The target was a complement factor H-like protein from Pecora: MIVEYRCQAYYELRGNKNVVCRNGEWSQLPKCLEACTISEETMRKHHIQLRWKHDKKIYSKTEDTIEFMCQYGYRQLTPKHTFRATCREGKVVYPQCG

The starting antibody Fv, numbered sequentially along each chain, was: VH: QVQLQESGPGLVKPSETLSLTCTVSGGSGSINRNYWGWIRQPPGKGLEWIGSIFLGRKTYYNPSLKSRVTISVDTSKNQFSLKMNSMTAADTAVYYCARLANGNPNPNGQPQIGPLQYWGQGTLVTVSS VL: QSALTQPPSVSGAPGQRVAISCTGSSANIGAGNEVHWYQQLPRTAPKLLIYGNDWRPSGVPDRFSGSQSGTSASLVITGLQPEDEADYFCQSHDNSLNAAVFGTGTKVTVL

In silico complex, binder last:
Amino acid sequence: MIVEYRCQAYYELRGNKNVVCRNGEWSQLPKCLEACTISEETMRKHHIQLRWKHDKKIYSKTEDTIEFMCQYGYRQLTPKHTFRATCREGKVVYPQCG
Amino acid sequence: QVQLQESGPGLVKPSETLSLTCTVSGGSGSINRNYWGWIRQPPGKGLEWIGSIFLGRKTYYNPSLKSRVTISVDTSKNQFSLKMNSMTAADTAVYYCARLANGNPNPNGQPQIGPLQYWGQGTLVTVSS
Amino acid sequence: QSALTQPPSVSGAPGQRVAISCTGSSANIGAGNEVHWYQQLPRTAPKLLIYGNDWRPSGVPDRFSGSQSGTSASLVITGLQPEDEADYFCQSHDNSLNAAVFGTGTKVTVL
């Protein structure tokens, strides 16, 4: 018996979407990994913007990289490497400018 | 993936006006939401930045060309254009359109012209009688 | 206007290291402005190779690296390969011109 799993919007399926039952035991279930929302408000609070896009809001999949830079008039306060941030199950550690 | 294609005449007579258009397709290539530029390269020579237009409204021009250059947008066709007046033989070059990324602020917090992320294939413009 | 100065050519055998200098002034690289690098293969458009002094776009091999110090920047190619034979240009922002400026260009020849 085979069952297909799907994730709701803003979640990405990891693992095998087809789950089989044999002798009363199910195969390993997939996980739904939450995407990150990067909003204009959050970017404004940190005085950052996107390097490659000028969108007001973007969604990023878990494990994807988001590249930031400072808004004009601001300086980097956190190390350069923090400006390539990674989405991790709905969370992003944002760089800071001031 | 954003794609850029230059179009326009390959031959221009001296003193006439060059008019080039860059058509943007693919991906998130909206004219009003991005930064665009024009660059030229005389045959066998280096690159020269002509100018840029940011977010469909703010223009920056190479000071040596500013008096005769205009960059504009046509959002309905997802295009941006270059007009250059008073062409001379010295203006013979391959002309490229490009999309720019944001540049980090300089140490005084001022905007910088950023890197050129995507380039068109280029179009040769010859100025000849 | 003012160009950034690059050597006209450099050469190396396959597998070797070459370095390309890009020298500016206090109005551009010396002001702390970013340096970007482009590779131009014969009869093609330039391609972004390095941006922000030392970051590589996706798809650029890690044998390409960049650095900046003072009024100068450097592009280093290690493990030189035949397909690296191309022209290389640096770019920075010039504060006095309020303009992008390119380097004079360097031809890399693979022997």
């Amino acid at each position: 018996m085979i069952v297909e799993y799907r994730c709701q919007a803003y979640y990405e399926l990891r693992g095998n979407k087809n789950v089989v039952c044999r002798n009363g035991e199910w195969s390993q279930l997939p996980k739904c990994l939450e995407a990150c929302t990067i909003s204009e408000e959050t970017m404004r609070k940190h005085h950052i913007q996107l390097r490659w896009k000028h969108d007001k809001k973007i969604y990023s999949k878990t494990e994807d990289t988001i590249e930031f830079m400072c808004q004009y008039g601001y300086r980097q306060l956190t190390p350069k490497h923090t400006f390539r941030a990674t989405c991790r199950e709905g969370k992003v550690v944002y760089p800071q400018c001031g | 993936q954003v794609q850029l294609q230059e179009s326009g005449p390959g031959l221009v007579k001296p003193s006439e006006t060059l008019s080039l258009t860059c058509t943007v397709s693919g991906g998130s290539g909206s004219i009003n939401r991005n930064y665009w530029g024009w660059i030229r390269q005389p045959p066998g020579k280096g690159l020269e930045w002509i100018g840029s237009i940011f977010l469909g409204r703010k223009t920056y021009y190479n000071p040596s060309l500013k008096s005769r250059v205009t960059i504009s947008v046509d959002t309905s066709k997802n295009q941006f254009s270059l007009k250059m007046n008073s062409m001379t033989a010295a203006d013979t070059a391959v002309y490229y359109c490009a999309r720019l990324a944001n540049g980090n602020p300089n140490p005084n917090g001022q905007p910088q012209i950023g890197p050129l992320q995507y380039w068109g294939q280029g179009t040769l413009v010859t100025v000849s009688s | 206007q003012s160009a950034l100065t690059q050597p006209p050519s450099v050469s190396g055998a396959p597998g070797q290291r070459v370095a390309i200098s890009c020298t500016g002034s206090s109005a551009n690289i010396g002001a702390g402005n970013e340096v970007h690098w482009y590779q131009q293969l014969p009869r093609t458009a330039p391609k972004l190779l390095i941006y922000g002094n030392d970051w590589r776009p996706s798809g650029v091999p890690d044998r390409f690296s960049g650095s900046q110090s003072g009024t100068s920047a450097s592009l280093v190619i290690t493990g030189l390969q035949p397909e690296d034979e191309a022209d290389y240009f640096c770019q920075s922002h010039d504060n006095s011109l309020n303009a992008a400026v390119f380097g004079t260009g360097t031809k890399v020849t693979v022997l």

All structures and binding outcomes described here were computed, not measured.

## Round 1

Heavy-chain p.Asn102Asp and p.Asn106Ile, with light-chain p.Gly32Ser, sent computed binding down, and the starting design remained the current lead. Of the three original residues, only Asn102 had steady contacts, hydrogen-bonding to the backbone of target Leu50 and Arg51 and resting against Arg51 and Met69. A negative charge may have been unwelcome beside backbone carbonyls, but the variant could not be placed reliably on the target.

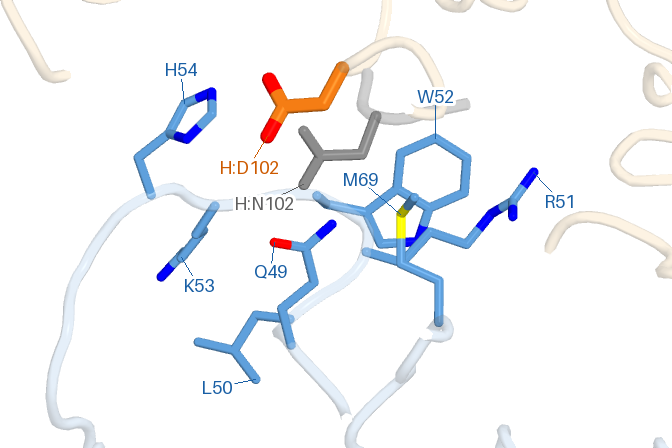
Heavy-chain p.Asn102Asp is shown with the old side chain gray, the new one orange and target residues, including Leu50, Arg51 and Met69, blue. In every panel, a dashed line is a polar contact in that particular model; the text goes by what most predictions agree on, which may be fewer bonds.

## Round 2

Heavy-chain p.Pro107Thr left computed binding essentially unchanged and was not kept. The proline backbone in CDR-H3 had hydrogen-bonded to target Arg75, whereas threonine made no lasting contact. That bond apparently contributed little.

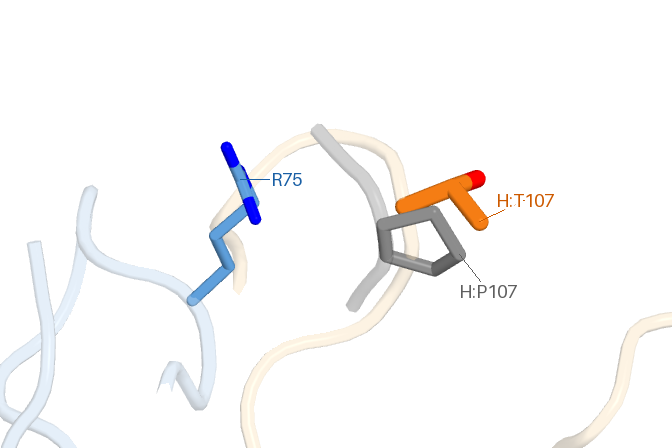
Heavy-chain p.Pro107Thr is shown with target Arg75.

## Round 3

Heavy-chain p.Asn102Leu and p.Asn104Gln together were superior by the score and formed the new lead. Leu102 gave up asparagine's side-chain hydrogen bonds but kept the backbone bonds to target Arg51 and lay against target Gln49 and Met69. Where Asn104 had only grazed the surface, the longer Gln104 reached target Met69 and hydrogen-bonded to Gln76 and the Cys70 backbone. Either mutation could have supplied the gain.

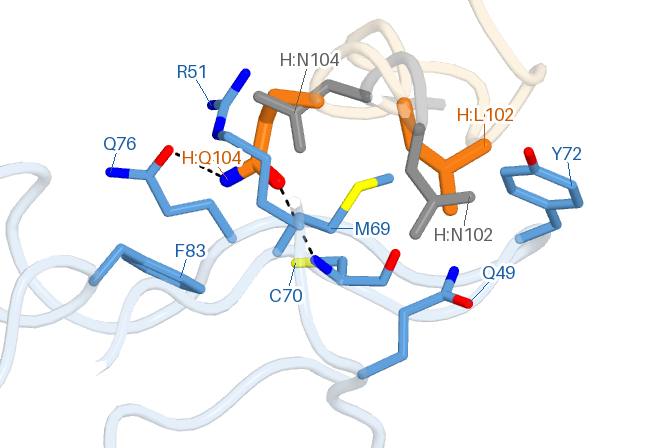
Heavy-chain p.Asn102Leu and p.Asn104Gln appear with target Gln49, Arg51, Met69, Cys70 and Gln76.

## Round 4

With heavy-chain p.Tyr35Val and p.Pro115Gly, computed binding went down, and both were discarded. Val35 lost a marginal contact with target His54, and Gly115 scarcely reached target Trp52, against which the proline ring had rested. Heavy-chain Leu102 also lost one hydrogen bond to target Arg51. Poorer coverage of the tryptophan and a looser CDR-H3 were plausible causes.

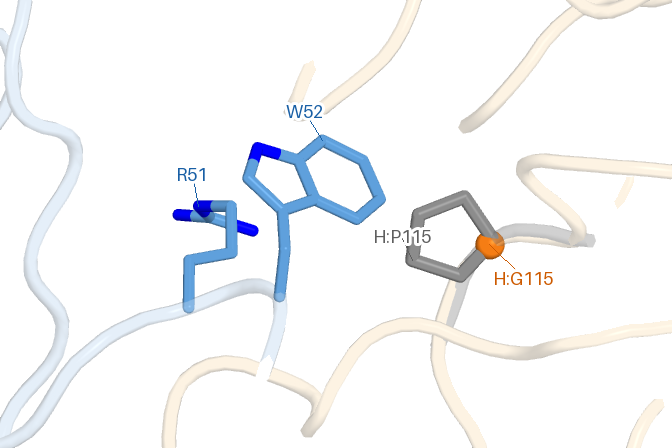
Heavy-chain p.Pro115Gly is shown beside target Arg51 and Trp52.

## Round 5

Light-chain p.Tyr51Ser and p.Gly52Asp were far inferior to the current lead by the score. Framework residue Tyr51 had contacted target Trp52 and hydrogen-bonded to Glu67, while the Gly52 backbone had bonded to target Lys80. No dependable model of the complex emerged. Serine was probably too short to replace tyrosine, although aspartate may have shared the blame.

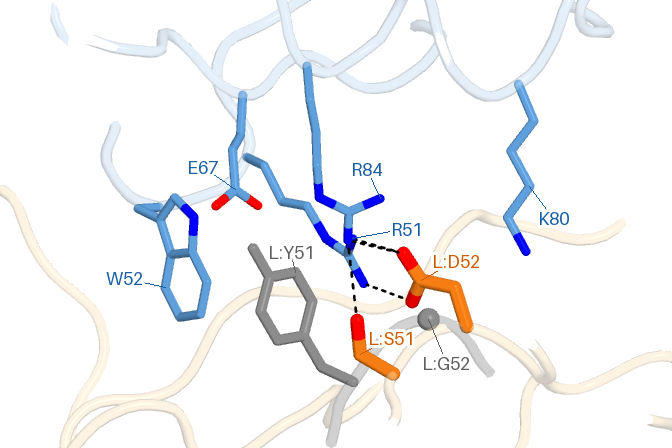
Light-chain p.Tyr51Ser and p.Gly52Asp appear with target Trp52, Glu67 and Lys80.

## Round 6

Heavy-chain p.Asn34Tyr made computed binding go up and was carried forward. Asparagine at this CDR-H1 position had only brushed target Trp52 and Lys53, but tyrosine settled against Lys53. An aromatic ring can cover the hydrocarbon stem of a lysine, which likely explained the benefit of this single mutation.

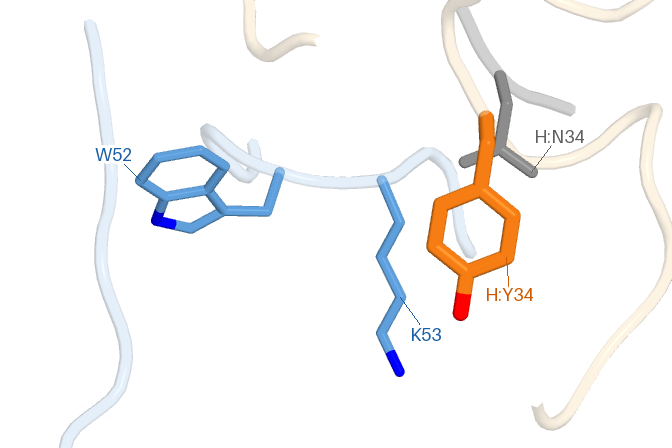
Heavy-chain p.Asn34Tyr is shown beside target Trp52 and Lys53.

## Round 7

Heavy-chain p.Leu102Tyr with light-chain p.Glu34Lys drove computed binding sharply down, so the lead stood. Tyr102 contacted target Gln49 but lost leucine's hold on Arg51 and Met69. Lys34 abolished a salt bridge to target Arg51, substituting a like charge, and CDR-H3 lost further packing against target Arg51, Cys70 and Tyr72. Bulk, charge repulsion or both may have displaced the loop.

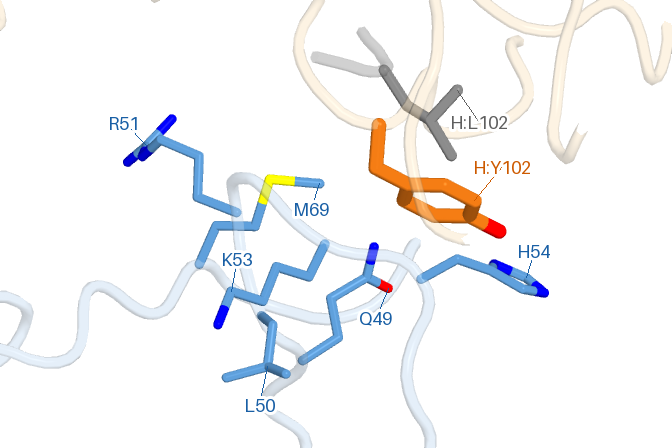
Heavy-chain p.Leu102Tyr appears with target Gln49, Arg51 and Met69, the old binder overlaid on the new pose.

## Round 8

A variant combining heavy-chain p.Tyr34Met and p.Gln117Met with light-chain p.Asp54Gln was markedly inferior by the score and was dropped. In the lead, Tyr34 lay against target Lys53, Gln117 met target Trp52, and Asp54 formed a salt bridge with target Lys80. Neutral glutamine could not preserve that ion pair, but without a credible structure the loss could not be apportioned.

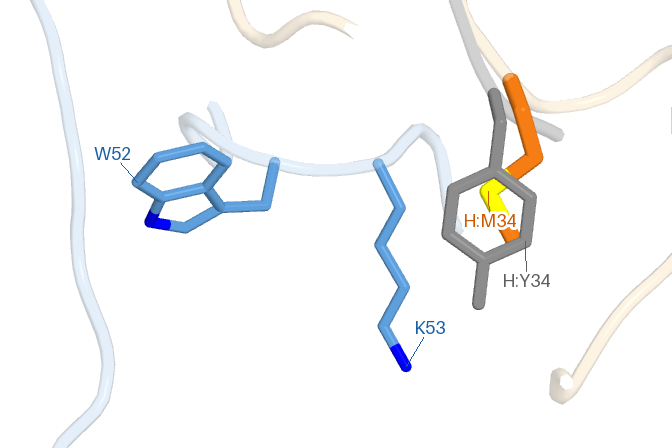
Heavy-chain p.Tyr34Met is overlaid on the earlier design's pose, beside target Trp52 and Lys53.

## Round 9

After heavy-chain p.Leu102Tyr and p.Pro111Ile and light-chain p.Tyr51Asn, computed binding went down steeply, and none was retained. Leu102 had engaged target Arg51 and Met69, Pro111 target Tyr72, and Tyr51 target Arg51, Trp52 and Glu67. Reshaping three packing sites at once was probably too disruptive, though the variant's placement was uncertain.

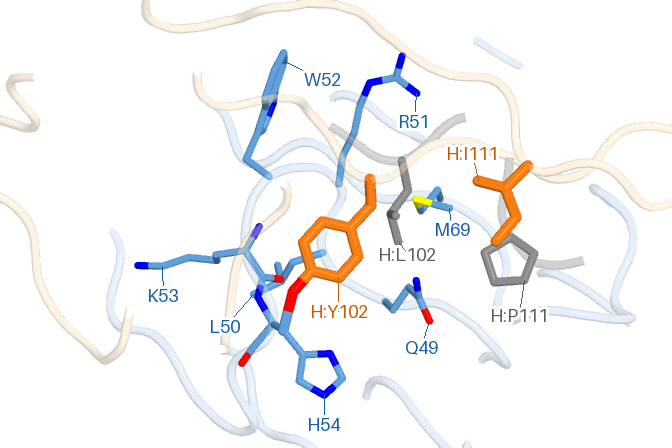
Heavy-chain p.Leu102Tyr and p.Pro111Ile are shown with target residues including Arg51 and Met69.

## Round 10

Light-chain p.Asn95Ser was about level with the current lead by the score and was not adopted. Neither residue at this CDR-L3 position made a stable contact with the target, consistent with a neutral exchange.

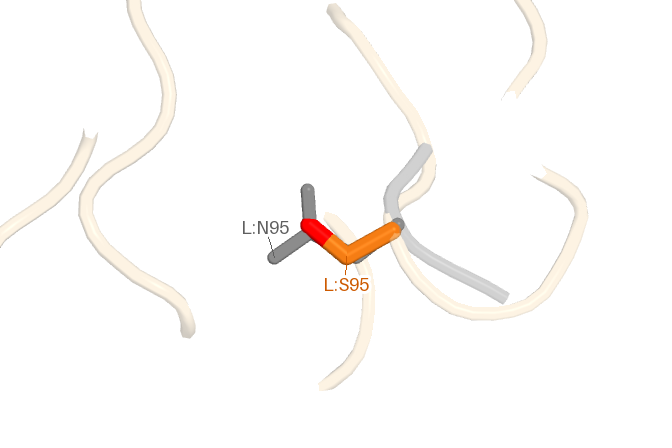
Light-chain p.Asn95Ser is shown with no target residue near enough to draw.

## Round 11

The reversion heavy-chain p.Leu102Asn was inferior by the score, so leucine stayed. Asparagine regained its hydrogen bonds to the backbone of target Leu50 and Arg51 and added one to His54. However, heavy-chain Arg33 lost its backbone bond to target His54, and heavy-chain Tyr34 and Tyr35 lost their packing against target Lys53. Polar groups must shed water to bond at an interface, so the extra bonds may have gained too little to offset the disturbed CDR-H1.

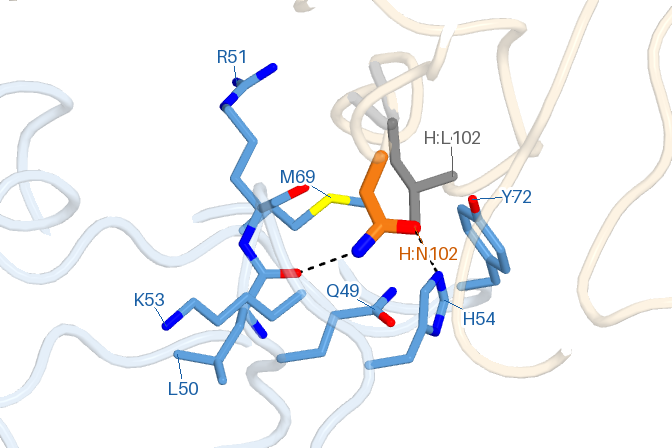
Heavy-chain p.Leu102Asn appears among target Leu50, Arg51, Lys53, His54 and Met69.

## Round 12

With light-chain p.Gly52His, computed binding held roughly steady, and glycine was retained. Histidine preserved the backbone bond to target Lys80, added packing against it and hydrogen-bonded to target Arg51. The site evidently had room for a larger residue, but the contacts did not explain the absence of a gain.

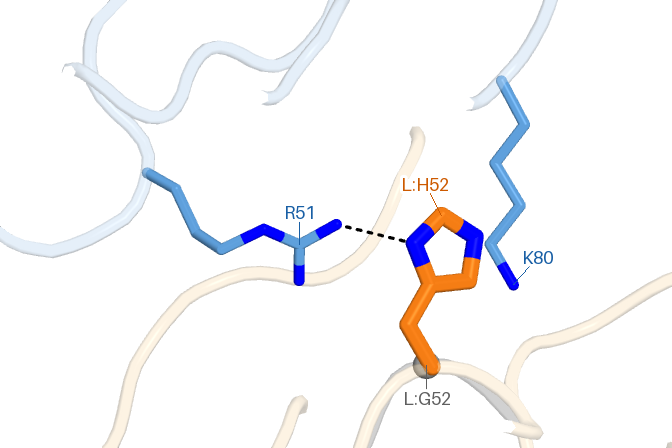
Light-chain p.Gly52His is shown with target Arg51 and Lys80.

## Round 13

Heavy-chain p.Pro105Glu, p.Pro111Leu and p.Pro115Arg proved greatly inferior by the score and were rejected. Pro105 had covered target Met69, Cys70 and Tyr72, while Pro111 met target Tyr72 and Pro115 target Trp52. The new contacts could not be modelled reliably. Prolines both stiffen a loop and fit against aromatic rings, and either function may have been missed.

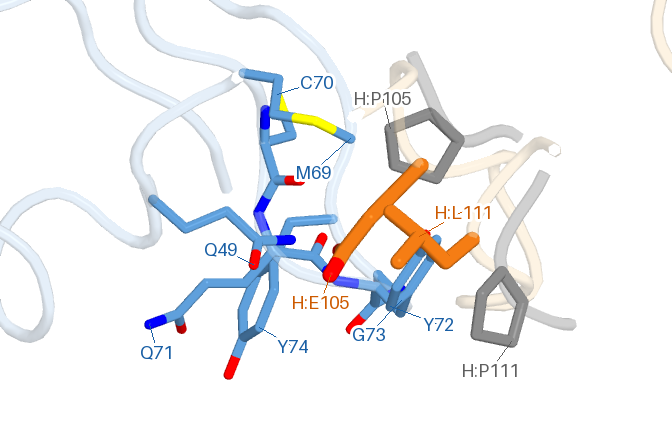
Heavy-chain p.Pro105Glu and p.Pro111Leu are overlaid on the earlier design's pose, near target Met69, Cys70 and Tyr72.

## Round 14

Heavy-chain p.Ala101Gly and p.Pro111Arg, together with light-chain p.Tyr51Val, took computed binding far down, leaving the lead unchanged. Ala101 and Tyr51 had both bordered target Arg51 and Trp52, and Pro111 had rested on target Tyr72. No trustworthy arrangement was found, but shortening two side chains around the same patch may have left it poorly covered.

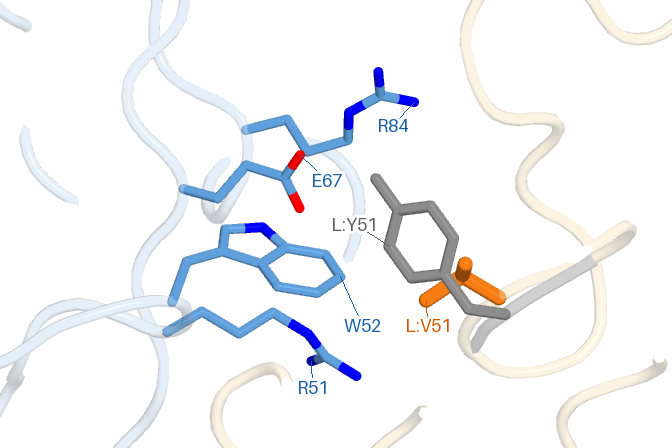
Light-chain p.Tyr51Val is overlaid on the earlier design's pose, with target Arg51, Trp52, Glu67 and Arg84.

## Round 15

The combination of heavy-chain p.Gln110Ser with light-chain p.Tyr51Arg and p.Trp55Val was far inferior by the score and was set aside. Gln110 had merely skimmed target Tyr72, whereas Tyr51 had engaged target Arg51, Trp52 and Glu67, and Trp55 had lain against target Lys80 and Arg84. Removing two aromatic rings from these largely cationic neighbours seemed the likelier cause, although the variant's binding mode remained unresolved.

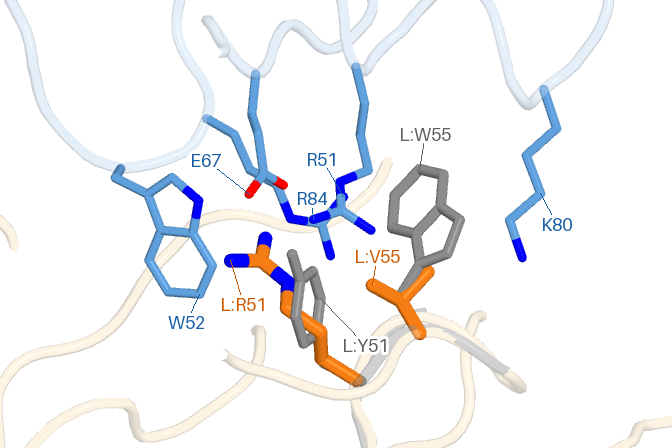
Light-chain p.Tyr51Arg and p.Trp55Val appear with target Arg51, Trp52, Glu67, Lys80 and Arg84.

## Round 16

When heavy-chain p.Leu102Asn was paired with p.Gln104Val, computed binding went down substantially, and neither was kept. Asn102 still engaged target Arg51 and Met69. Val104 touched only target Arg51, losing glutamine's contact with Met69 and its hydrogen bonds to Cys70 and Gln76. The drop exceeded that from p.Leu102Asn alone, suggesting that position 104 benefited from a long polar side chain.

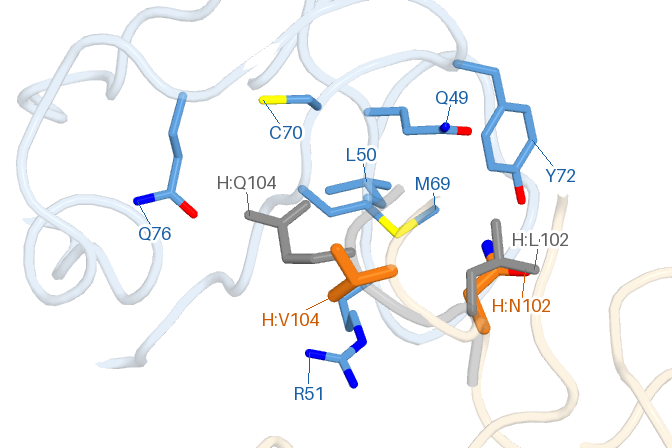
Heavy-chain p.Leu102Asn and p.Gln104Val are shown with target Arg51, Met69, Cys70 and Gln76.

## Round 17

Heavy-chain p.Arg33Ser, p.Gly103His and p.Leu116Ile were superior by the score, and all three entered the lead. Ser33 surrendered a salt bridge with target Asp55 but contacted Lys53 and added a second hydrogen bond to the His54 backbone. Gly103 had grazed target Met69, whereas His103 leaned on target Tyr72 and bonded to it through its own backbone. Position 116 still made no steady contact. Heavy-chain Leu102 gained packing along target Arg51 to Lys53, while heavy-chain Tyr35, Ala101 and Gln104 lost some. A closer overall fit was plausible, but no single mutation could be credited.

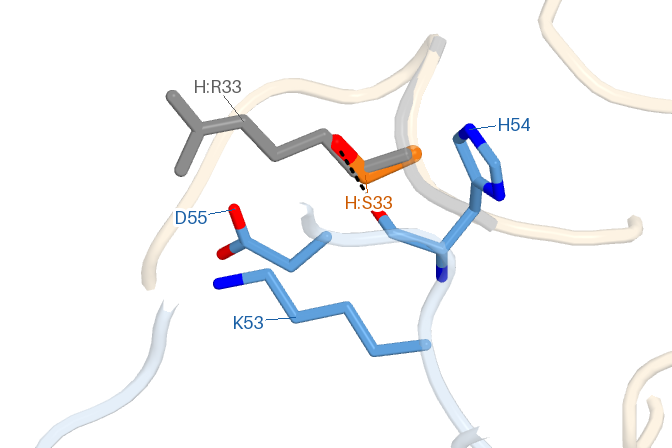
Heavy-chain p.Arg33Ser is shown beside target Lys53, His54 and Asp55.

## What the predictions favored

The round 17 design was the best overall, far superior to the start by the score, with an interface predicted at moderate confidence: VH: QVQLQESGPGLVKPSETLSLTCTVSGGSGSINSYYWGWIRQPPGKGLEWIGSIFLGRKTYYNPSLKSRVTISVDTSKNQFSLKMNSMTAADTAVYYCARLALHQPNPNGQPQIGPIQYWGQGTLVTVSS VL: QSALTQPPSVSGAPGQRVAISCTGSSANIGAGNEVHWYQQLPRTAPKLLIYGNDWRPSGVPDRFSGSQSGTSASLVITGLQPEDEADYFCQSHDNSLNAAVFGTGTKVTVL

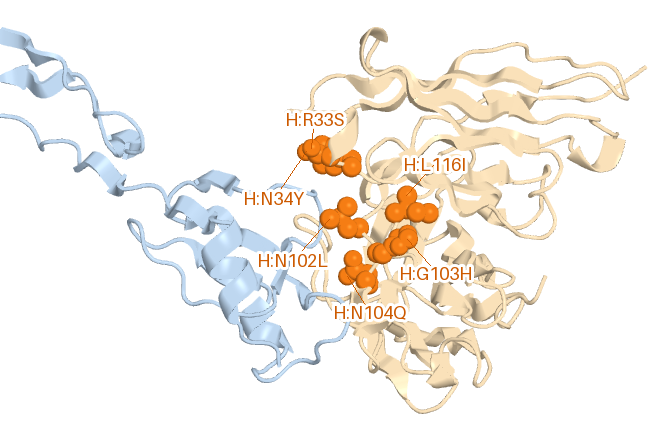
The final complex shows the target pale blue, the binder pale orange and side chains differing from the start as orange spheres.

This design carried heavy-chain p.Arg33Ser, p.Asn34Tyr, p.Asn102Leu, p.Gly103His, p.Asn104Gln and p.Leu116Ile.

The predictions favored close packing around target Arg51 to His54, Met69 and Tyr72. On the heavy chain, single mutations supported an aromatic residue at 34 and aliphatic leucine at 102, each over asparagine. Less direct evidence supported a long polar residue at 104, whose hydrogen-bonding partner in the final model was target Arg51. Ser33 and His103 were favored only as part of a group. On the light chain, the best design preserved aromatic Tyr51 and Trp55, along with acidic Glu34 and Asp54 opposite target Arg51 and Lys80.

The predictions disfavored combinations that removed those rings or charges, replaced heavy-chain Pro105, Pro111 or Pro115, or put aspartate or tyrosine at heavy-chain 102, although none of these changes was tested alone. Additional hydrogen bonds did not by themselves ensure better computed binding.